Substitutions in a minibinder against a bacterial DUF177 domain-containing protein

The target was a bacterial DUF177 domain-containing protein: MKRDDLLDLNDVLQHPGRQLAVDISTELPEEADVDLIRPLEGYLEAVSTGNLLLITGKFSTKAVLECARCSGPLESEVEFEIDEQFPVEGIPSSLSPQDSARVVPDEPFELFEGNVLLVENLLRQGLLLAMPIQALCEFGWEGECPQAAALAAKRRDSSAGRPEFESLSNLLNREDDAT

The starting minibinder was: LEEALFRYALEQNELMLERYPGDPDVRRAYEIAKEVYAERRSASEEWLEERLRELAPIAENERVQDFYSILDYVLNQRRRAREAREAGRGGRGQ

Predicted starting complex, target first:
Amino acid sequence: MKRDDLLDLNDVLQHPGRQLAVDISTELPEEADVDLIRPLEGYLEAVSTGNLLLITGKFSTKAVLECARCSGPLESEVEFEIDEQFPVEGIPSSLSPQDSARVVPDEPFELFEGNVLLVENLLRQGLLLAMPIQALCEFGWEGECPQAAALAAKRRDSSAGRPEFESLSNLLNREDDAT
Amino acid sequence: LEEALFRYALEQNELMLERYPGDPDVRRAYEIAKEVYAERRSASEEWLEERLRELAPIAENERVQDFYSILDYVLNQRRRAREAREAGRGGRGQ
């Protein structure tokens, strides 16, 4: 399998000021809990200052989310930026051929393997942080949502004193037994 | 971030001058790197562009190339930031 999820940053790290720019399109593997309508697309740029590795970029996709109020599907444009800094140790080999600069990630996240960026791990973090904690359709919590109205109508019928909805236990037993 | 890049550029050029003291391109690049670091907090975009133009004739020297790349990167980032601000204001100025 080609490793499109790996970005070798060694040349960037050995030559501070030299910029790497790549365009990226990925569907993210099964570990993403979000249905993407289109691939996650964007770019990454990387440069080293000698002491810091700077990774920047901008990404976008469209995802199918669930409304937190009505559970209906909603399509949401998701955009996020990457703006990360990582410590660099060692002397770049452009200055000293016997030496090598290396990125030193200080975080528990597995974003690097040596001087290679694990791109999909970085992007998965960015995507998850860009999604709302509670996704809401255009009606929000307070608007006149037809699906929310339908759920409220079902609850009204339940609470109107019909015998078949006297308790959760009775409801579950009665409904589940109806095979 | 610019200051860290300018400091690295000065350190890089100090090392290049130590290793290649007879290279006139290295001597010239070192003088420019000192000036850029000294002005790191006050340098305008236009001032830095002039420093980049002074480096350009010697930028094919591999001992100078990384310093040229540093200055070019900083200028491109400043230009991007300025143009983003102007695009946001330009829509209002019409």

The structures and the direction of each change in binding were computed, with no measurement to confirm them.

1. Glu62Arg + Gln65Asp + Ser69Leu ranked lower than the starting design, which remained the template for further substitutions. Binder Ser69 had rested against target Gly17, Gln65 had grazed target Arg18, and Glu62 had made no lasting contact. Leucine may have fitted poorly so near the target backbone, but the mutant could not be placed reliably enough to tell.

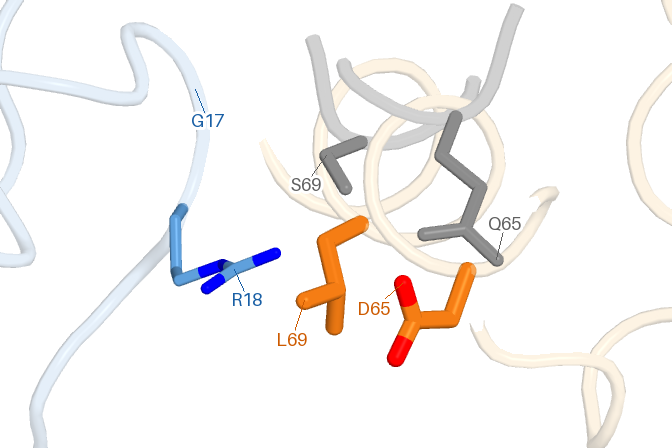
Ser69Leu and Gln65Asp near target Gly17 and Arg18, with old side chains in gray, new ones in orange and target residues in blue. Only one of the repeated predictions is pictured each time, with dashes for its possible hydrogen bonds; the text counts only contacts that most of the models share.

2. Tyr8Val + Arg19Tyr + Gln77Tyr was predicted to diminish binding. In the template, Tyr8 lay against target Pro16, Gly50, Pro92 and Leu95, binder Arg19 hydrogen-bonded to the Leu95 backbone, and Gln77 just reached target Gln19. The mutant's position was uncertain, though shrinking one contact residue while replacing a hydrogen-bond donor could have loosened the binder's helix 1.

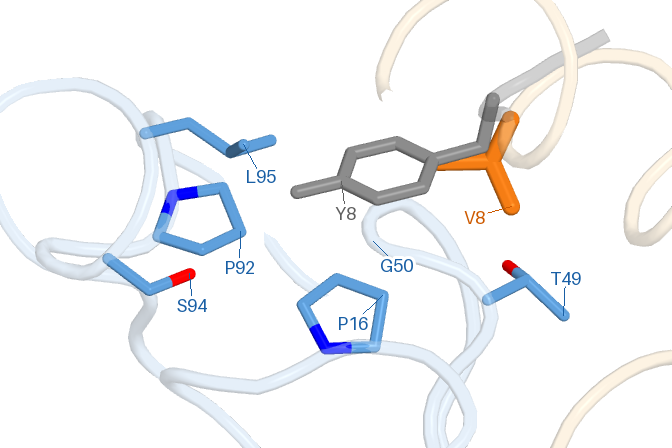
Tyr8Val with target Pro16, Gly50, Pro92 and Leu95.

3. With Leu1Met + Met16Glu + Ser69Tyr, predicted binding was essentially unchanged, and the template was kept. Met1 preserved leucine's contact with target Leu54, while binder Glu16 gave up methionine's contact with target Leu95. Tyr69 leaned on target Arg18 instead of Gly17, so a large side chain could be accommodated there. The effects were either small or mutually offsetting.

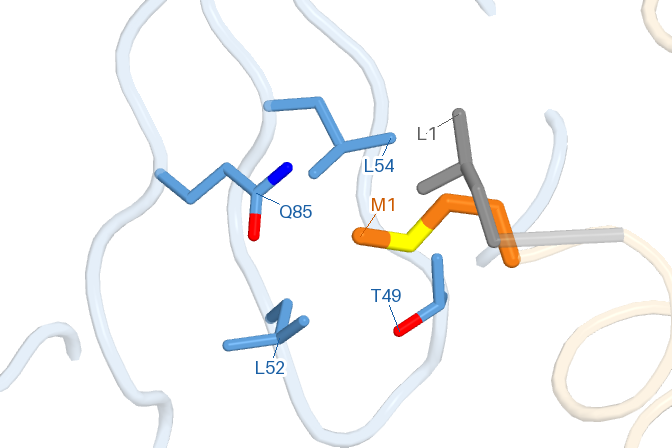
Leu1Met beside target Thr49, Leu52, Leu54 and Gln85.

4. Leu15Ile + Pro21Gly + Asp66Asn was computed to be unfavorable. Binder Asp66 had hydrogen-bonded to target His15 and Ser94 and formed a salt bridge with target Arg18. Asparagine has a similar shape but no charge, making loss of that bridge a plausible cause. However, no dependable complex emerged, and binder Leu15, unlike Pro21, had also held a contact, with target Leu95.

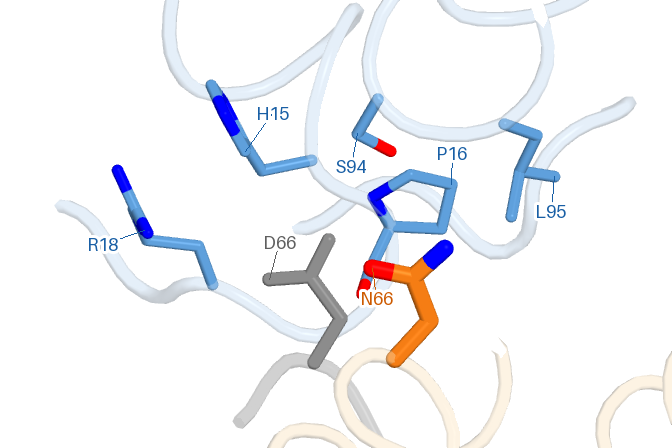
Asp66Asn among target His15, Arg18 and Ser94.

5. Leu5Phe + Tyr8Ile + Gln77Val was predicted to bind far more tightly and became the template. Leu5 had reached only target Thr49, whereas Phe5 spread across Val47, Ser48, Thr49 and Leu54, a largely nonpolar patch that should suit a flat ring. Ile8 retained target Pro16 and Leu95 but let go of Gly50 and Pro92, and Val77 had no persistent partner. Meanwhile, binder Gln12 gained a hydrogen bond to the target Pro16 backbone as binder Arg19 lost its bond to Leu95. Better seating of helix 1 seemed likely, although no single substitution could be credited.

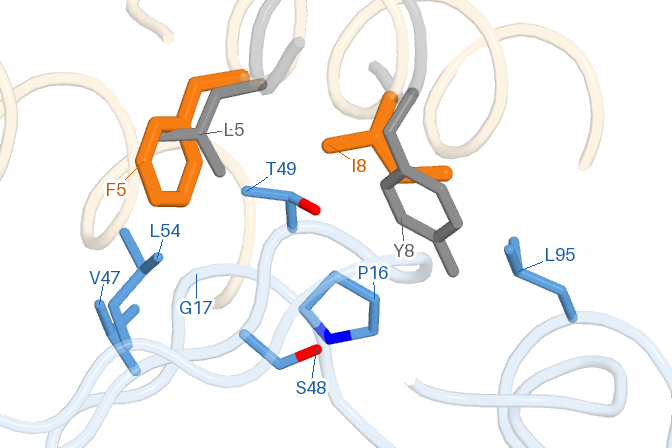
Leu5Phe and Tyr8Ile with target Pro16, Val47, Ser48, Thr49, Leu54 and Leu95.

6. Ile8Tyr + Ser42Arg reduced predicted binding relative to the new template. The restored tyrosine touched target Pro16 and Gly50 but not Leu95, and the hydrogen bonds switched back: binder Arg19 regained the Leu95 backbone and Gln12 lost that of Pro16. Since binder residue 42 made no stable contact in either form, the simplest inference was that a bulky ring at position 8 disturbed the Gln12 bond.

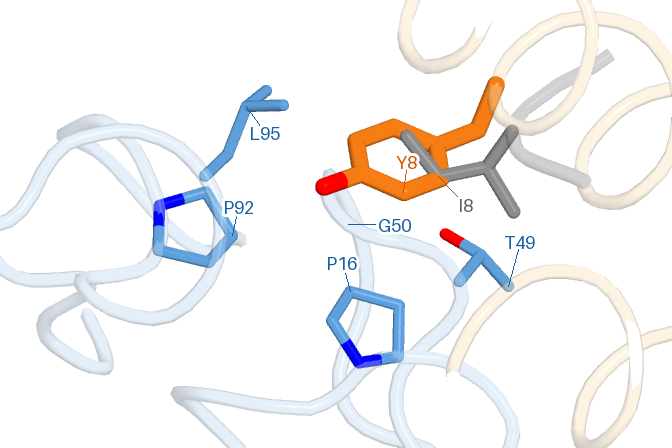
Ile8Tyr near target Pro16, Gly50 and Leu95.

7. The Gln12Arg + Ser42Arg mutant was predicted to bind more weakly. Arg12 still lay against target Leu95 but did not hydrogen-bond to the target Pro16 backbone, perhaps because its longer side chain carried the donor groups too far. Arg42 again had no regular partner, although an indirect cost could not be excluded.

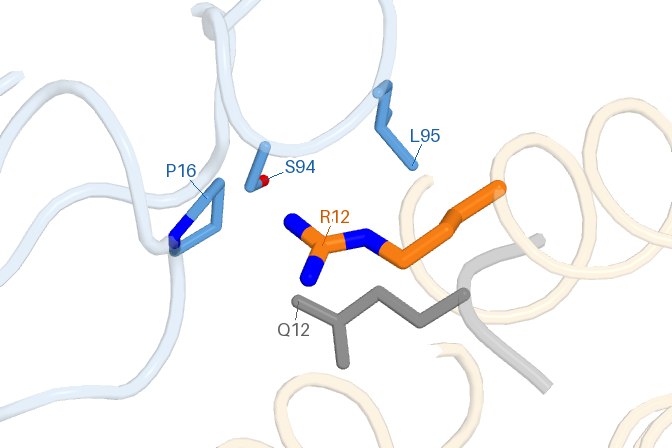
Gln12Arg beside target Pro16, Ser94 and Leu95.

8. Ile8Gln + Gln12Tyr ranked below the template. Gln8 kept target Pro16 but lost Leu95, while Tyr12 kept Leu95 but lost the bond to the Pro16 backbone. This stretch of the target appeared to prefer a nonpolar side chain from position 8 and an amide from position 12.

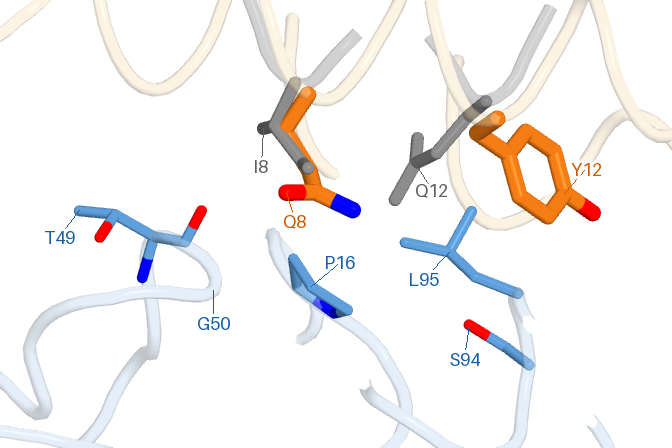
Ile8Gln and Gln12Tyr with target Pro16, Thr49 and Leu95.

9. Asp66Gln + Ser69Asp was computed to be strongly unfavorable. Neutral Gln66 only skimmed target His15, Pro16 and Ser94, giving up aspartate's hydrogen bond to His15 and salt bridge to Arg18. Binder Ser69 had lightly touched target Gly17, Arg18 and Gln19, and Asp69 merely brushed Gly17. A carboxylate one helical turn along apparently could not replace the one at 66.

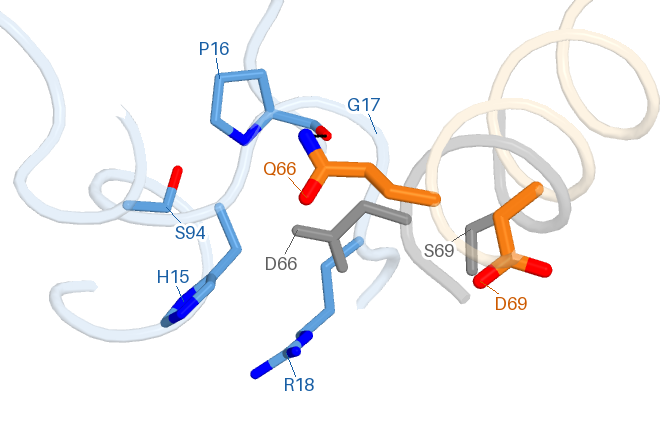
Asp66Gln and Ser69Asp near target His15, Gly17 and Arg18.

10. Predicted binding was greatly reduced by Gln12Phe + Asp66Asn. No trustworthy arrangement of the complex was found, so any explanation rested on the template. Phenylalanine could not donate the hydrogen bond to target Pro16, and asparagine could not form the salt bridge to target Arg18, so both contacting helices probably lost a polar anchor.

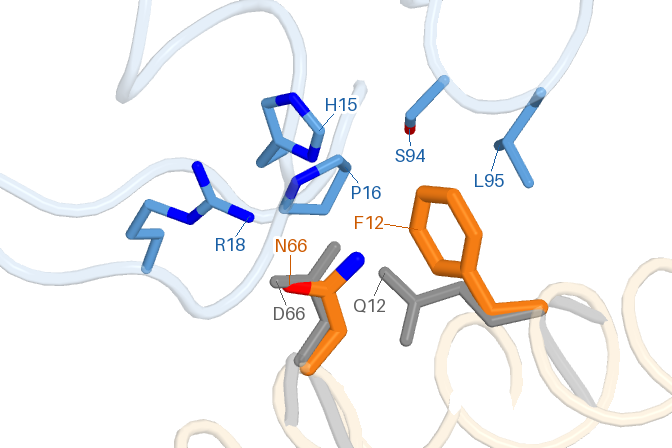
Gln12Phe and Asp66Asn, with the mutant laid onto the template's pose, near target His15, Pro16, Arg18 and Leu95.

11. Ile8Val + Leu15Val + Tyr73Trp was predicted to boost binding and was carried forward as the template. Trp73 kept tyrosine's contacts with target Gln19 and Val47 and extended to Leu54. Val8 held target Pro16 and exchanged Leu95 for Thr49, while binder Val15 stayed against Leu95. The larger ring, the smaller helix 1 side chains or both might have helped.

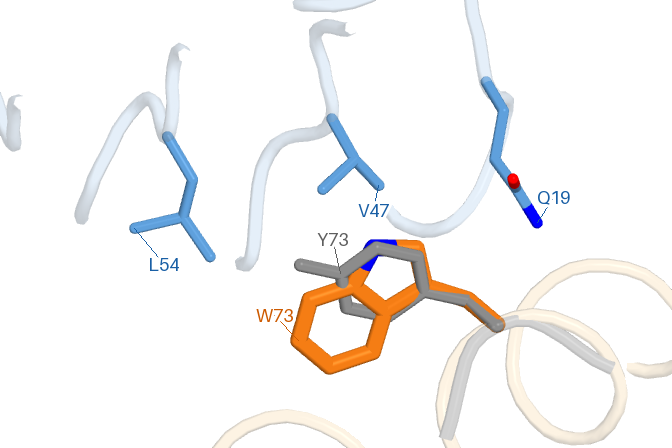
Tyr73Trp with target Gln19, Val47 and Leu54.

12. Leu1Met + Asp66His ranked far lower than this template. The binder could not be positioned with confidence. Methionine had preserved the contact with target Leu54 in mutant 3, so suspicion fell on His66, which, being bulkier and lacking a negative charge, would be a poor partner for target Arg18.

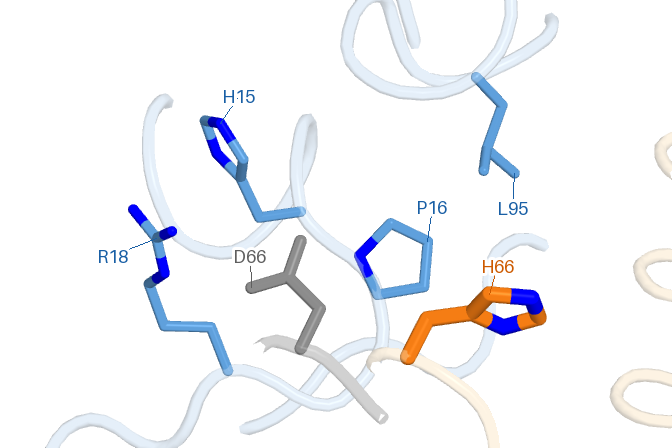
Asp66His beside target His15, Pro16 and Arg18.

13. Ser69Pro + Asp72Thr + Arg80Glu was predicted to diminish binding sharply. In the template, the Ser69 backbone hydrogen-bonded to target Gln19, Asp72 grazed the same residue, and Arg80 formed a salt bridge with target Glu45. The mutant gave no reliable complex, but proline could have distorted helix 4, and Glu80 would have set two negative charges face to face.

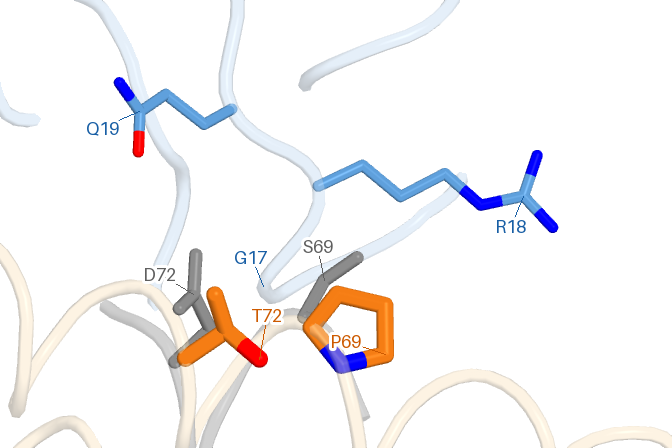
Ser69Pro and Asp72Thr near target Gly17, Arg18 and Gln19.

14. The Phe5Leu + Arg19Lys + Ser69Gly mutant was predicted to bind much more weakly. Its placement was unresolved, but it lacked the ring that had covered target Val47, Ser48, Thr49 and Leu54, and glycine may have made helix 4 less stable. Binder Arg19 had only skirted the target loop from Ser94 to Pro97, making lysine a less obvious cause.

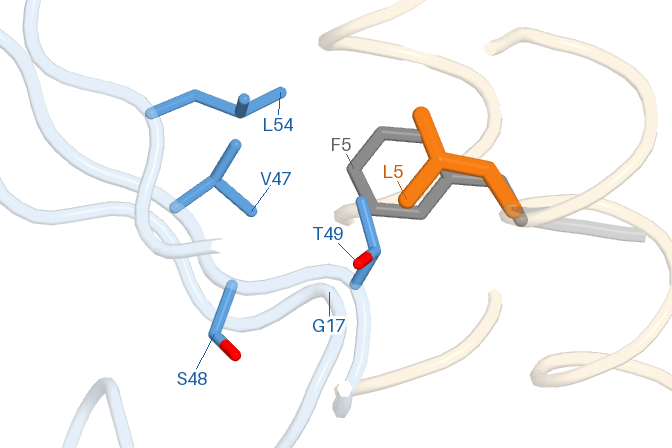
Phe5Leu with target Val47, Ser48, Thr49 and Leu54.

15. Ser69Gln + Trp73Ala was computed to be highly unfavorable. Ala73 kept none of tryptophan's packing against target Gln19, Val47 and Leu54, and residue 69 traded its backbone hydrogen bond to Gln19 for a bond to target Arg18. The whole binder shifted: Phe5 left target Val47 and met Pro16 and Gly17, Val8 picked up target Gly50, and Leu1 and Ala4 lost target Leu54 and Thr49, respectively. This suggested that a ring at 73 helped hold both helices in register.

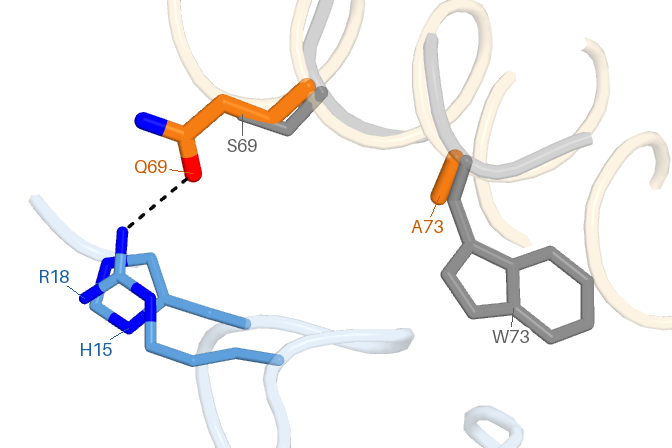
Ser69Gln and Trp73Ala, with the template laid onto the mutant's pose, near target His15 and Arg18.

16. With Arg19Gln + Ser69Leu, predicted binding fell steeply. Binder Arg19 had made only glancing contacts, while Ser69 had bonded to target Gln19 through its backbone. As in mutant 1, leucine at 69 came with an ill-defined complex. Size alone could not explain this, since tyrosine had been tolerated in mutant 3, and the contacts left the cause open.

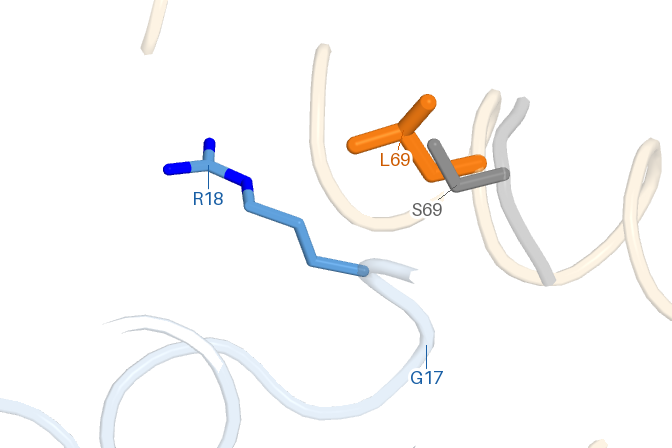
Ser69Leu beside target Gly17 and Arg18.

17. Trp73Tyr + Val77Gln ranked higher and replaced the template. Tyr73 retained target Gln19 and Val47 but no longer reached Leu54, and neither side chain at binder position 77 engaged the target consistently. The contacts therefore did not explain the gain, though the result cast doubt on tryptophan as the source of the improvement in mutant 11.

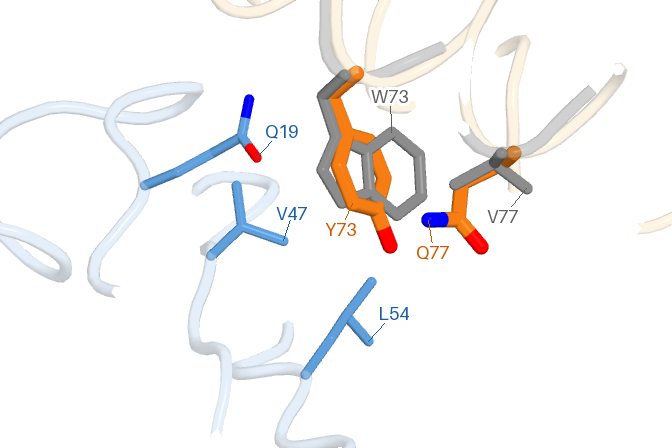
Trp73Tyr and Val77Gln with target Gln19, Val47 and Leu54.

Mutant 17 was the best design overall and ranked far above the start, from which it differed by Leu5Phe + Tyr8Val + Leu15Val. Its interface was predicted with confidence, and its sequence was: LEEAFFRVALEQNEVMLERYPGDPDVRRAYEIAKEVYAERRSASEEWLEERLRELAPIAENERVQDFYSILDYVLNQRRRAREAREAGRGGRGQ

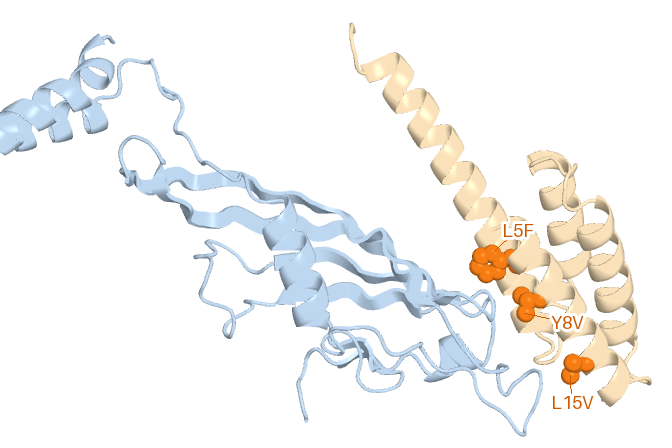
The final complex, with the target in pale blue, the binder in pale orange and side chains that differ from the start as orange spheres.

On the binder's helix 1, the predictions favored phenylalanine at position 5, covering target Val47, Ser48, Thr49 and Leu54, with Leu1 and Ala4 flanking it. They also favored a compact branched residue, valine or isoleucine, at 8 against target Pro16, and glutamine at 12 to bond to the Pro16 backbone while touching Leu95. Binder Arg19 added a bond to the target Ser94 backbone in the final design, although its contacts varied through the series.

On helix 4, the preferred pattern was aspartate at 66 for target His15 and Arg18, isoleucine at 70 over target Pro16 and Gly17, an aromatic ring at 73 against target Gln19 and Val47, and arginine at 80 opposite target Glu45. Serine remained the safest choice at 69.

The predictions argued against removing the charge at binder position 66, reversing it at 80, losing the rings at 5 or 73, replacing Gln12, placing tyrosine or glutamine at 8, or putting leucine, proline or glycine at 69. Because every mutant combined substitutions, and Ala4 and Ile70 were never varied, these preferences remained inferences from the modelled series as a whole.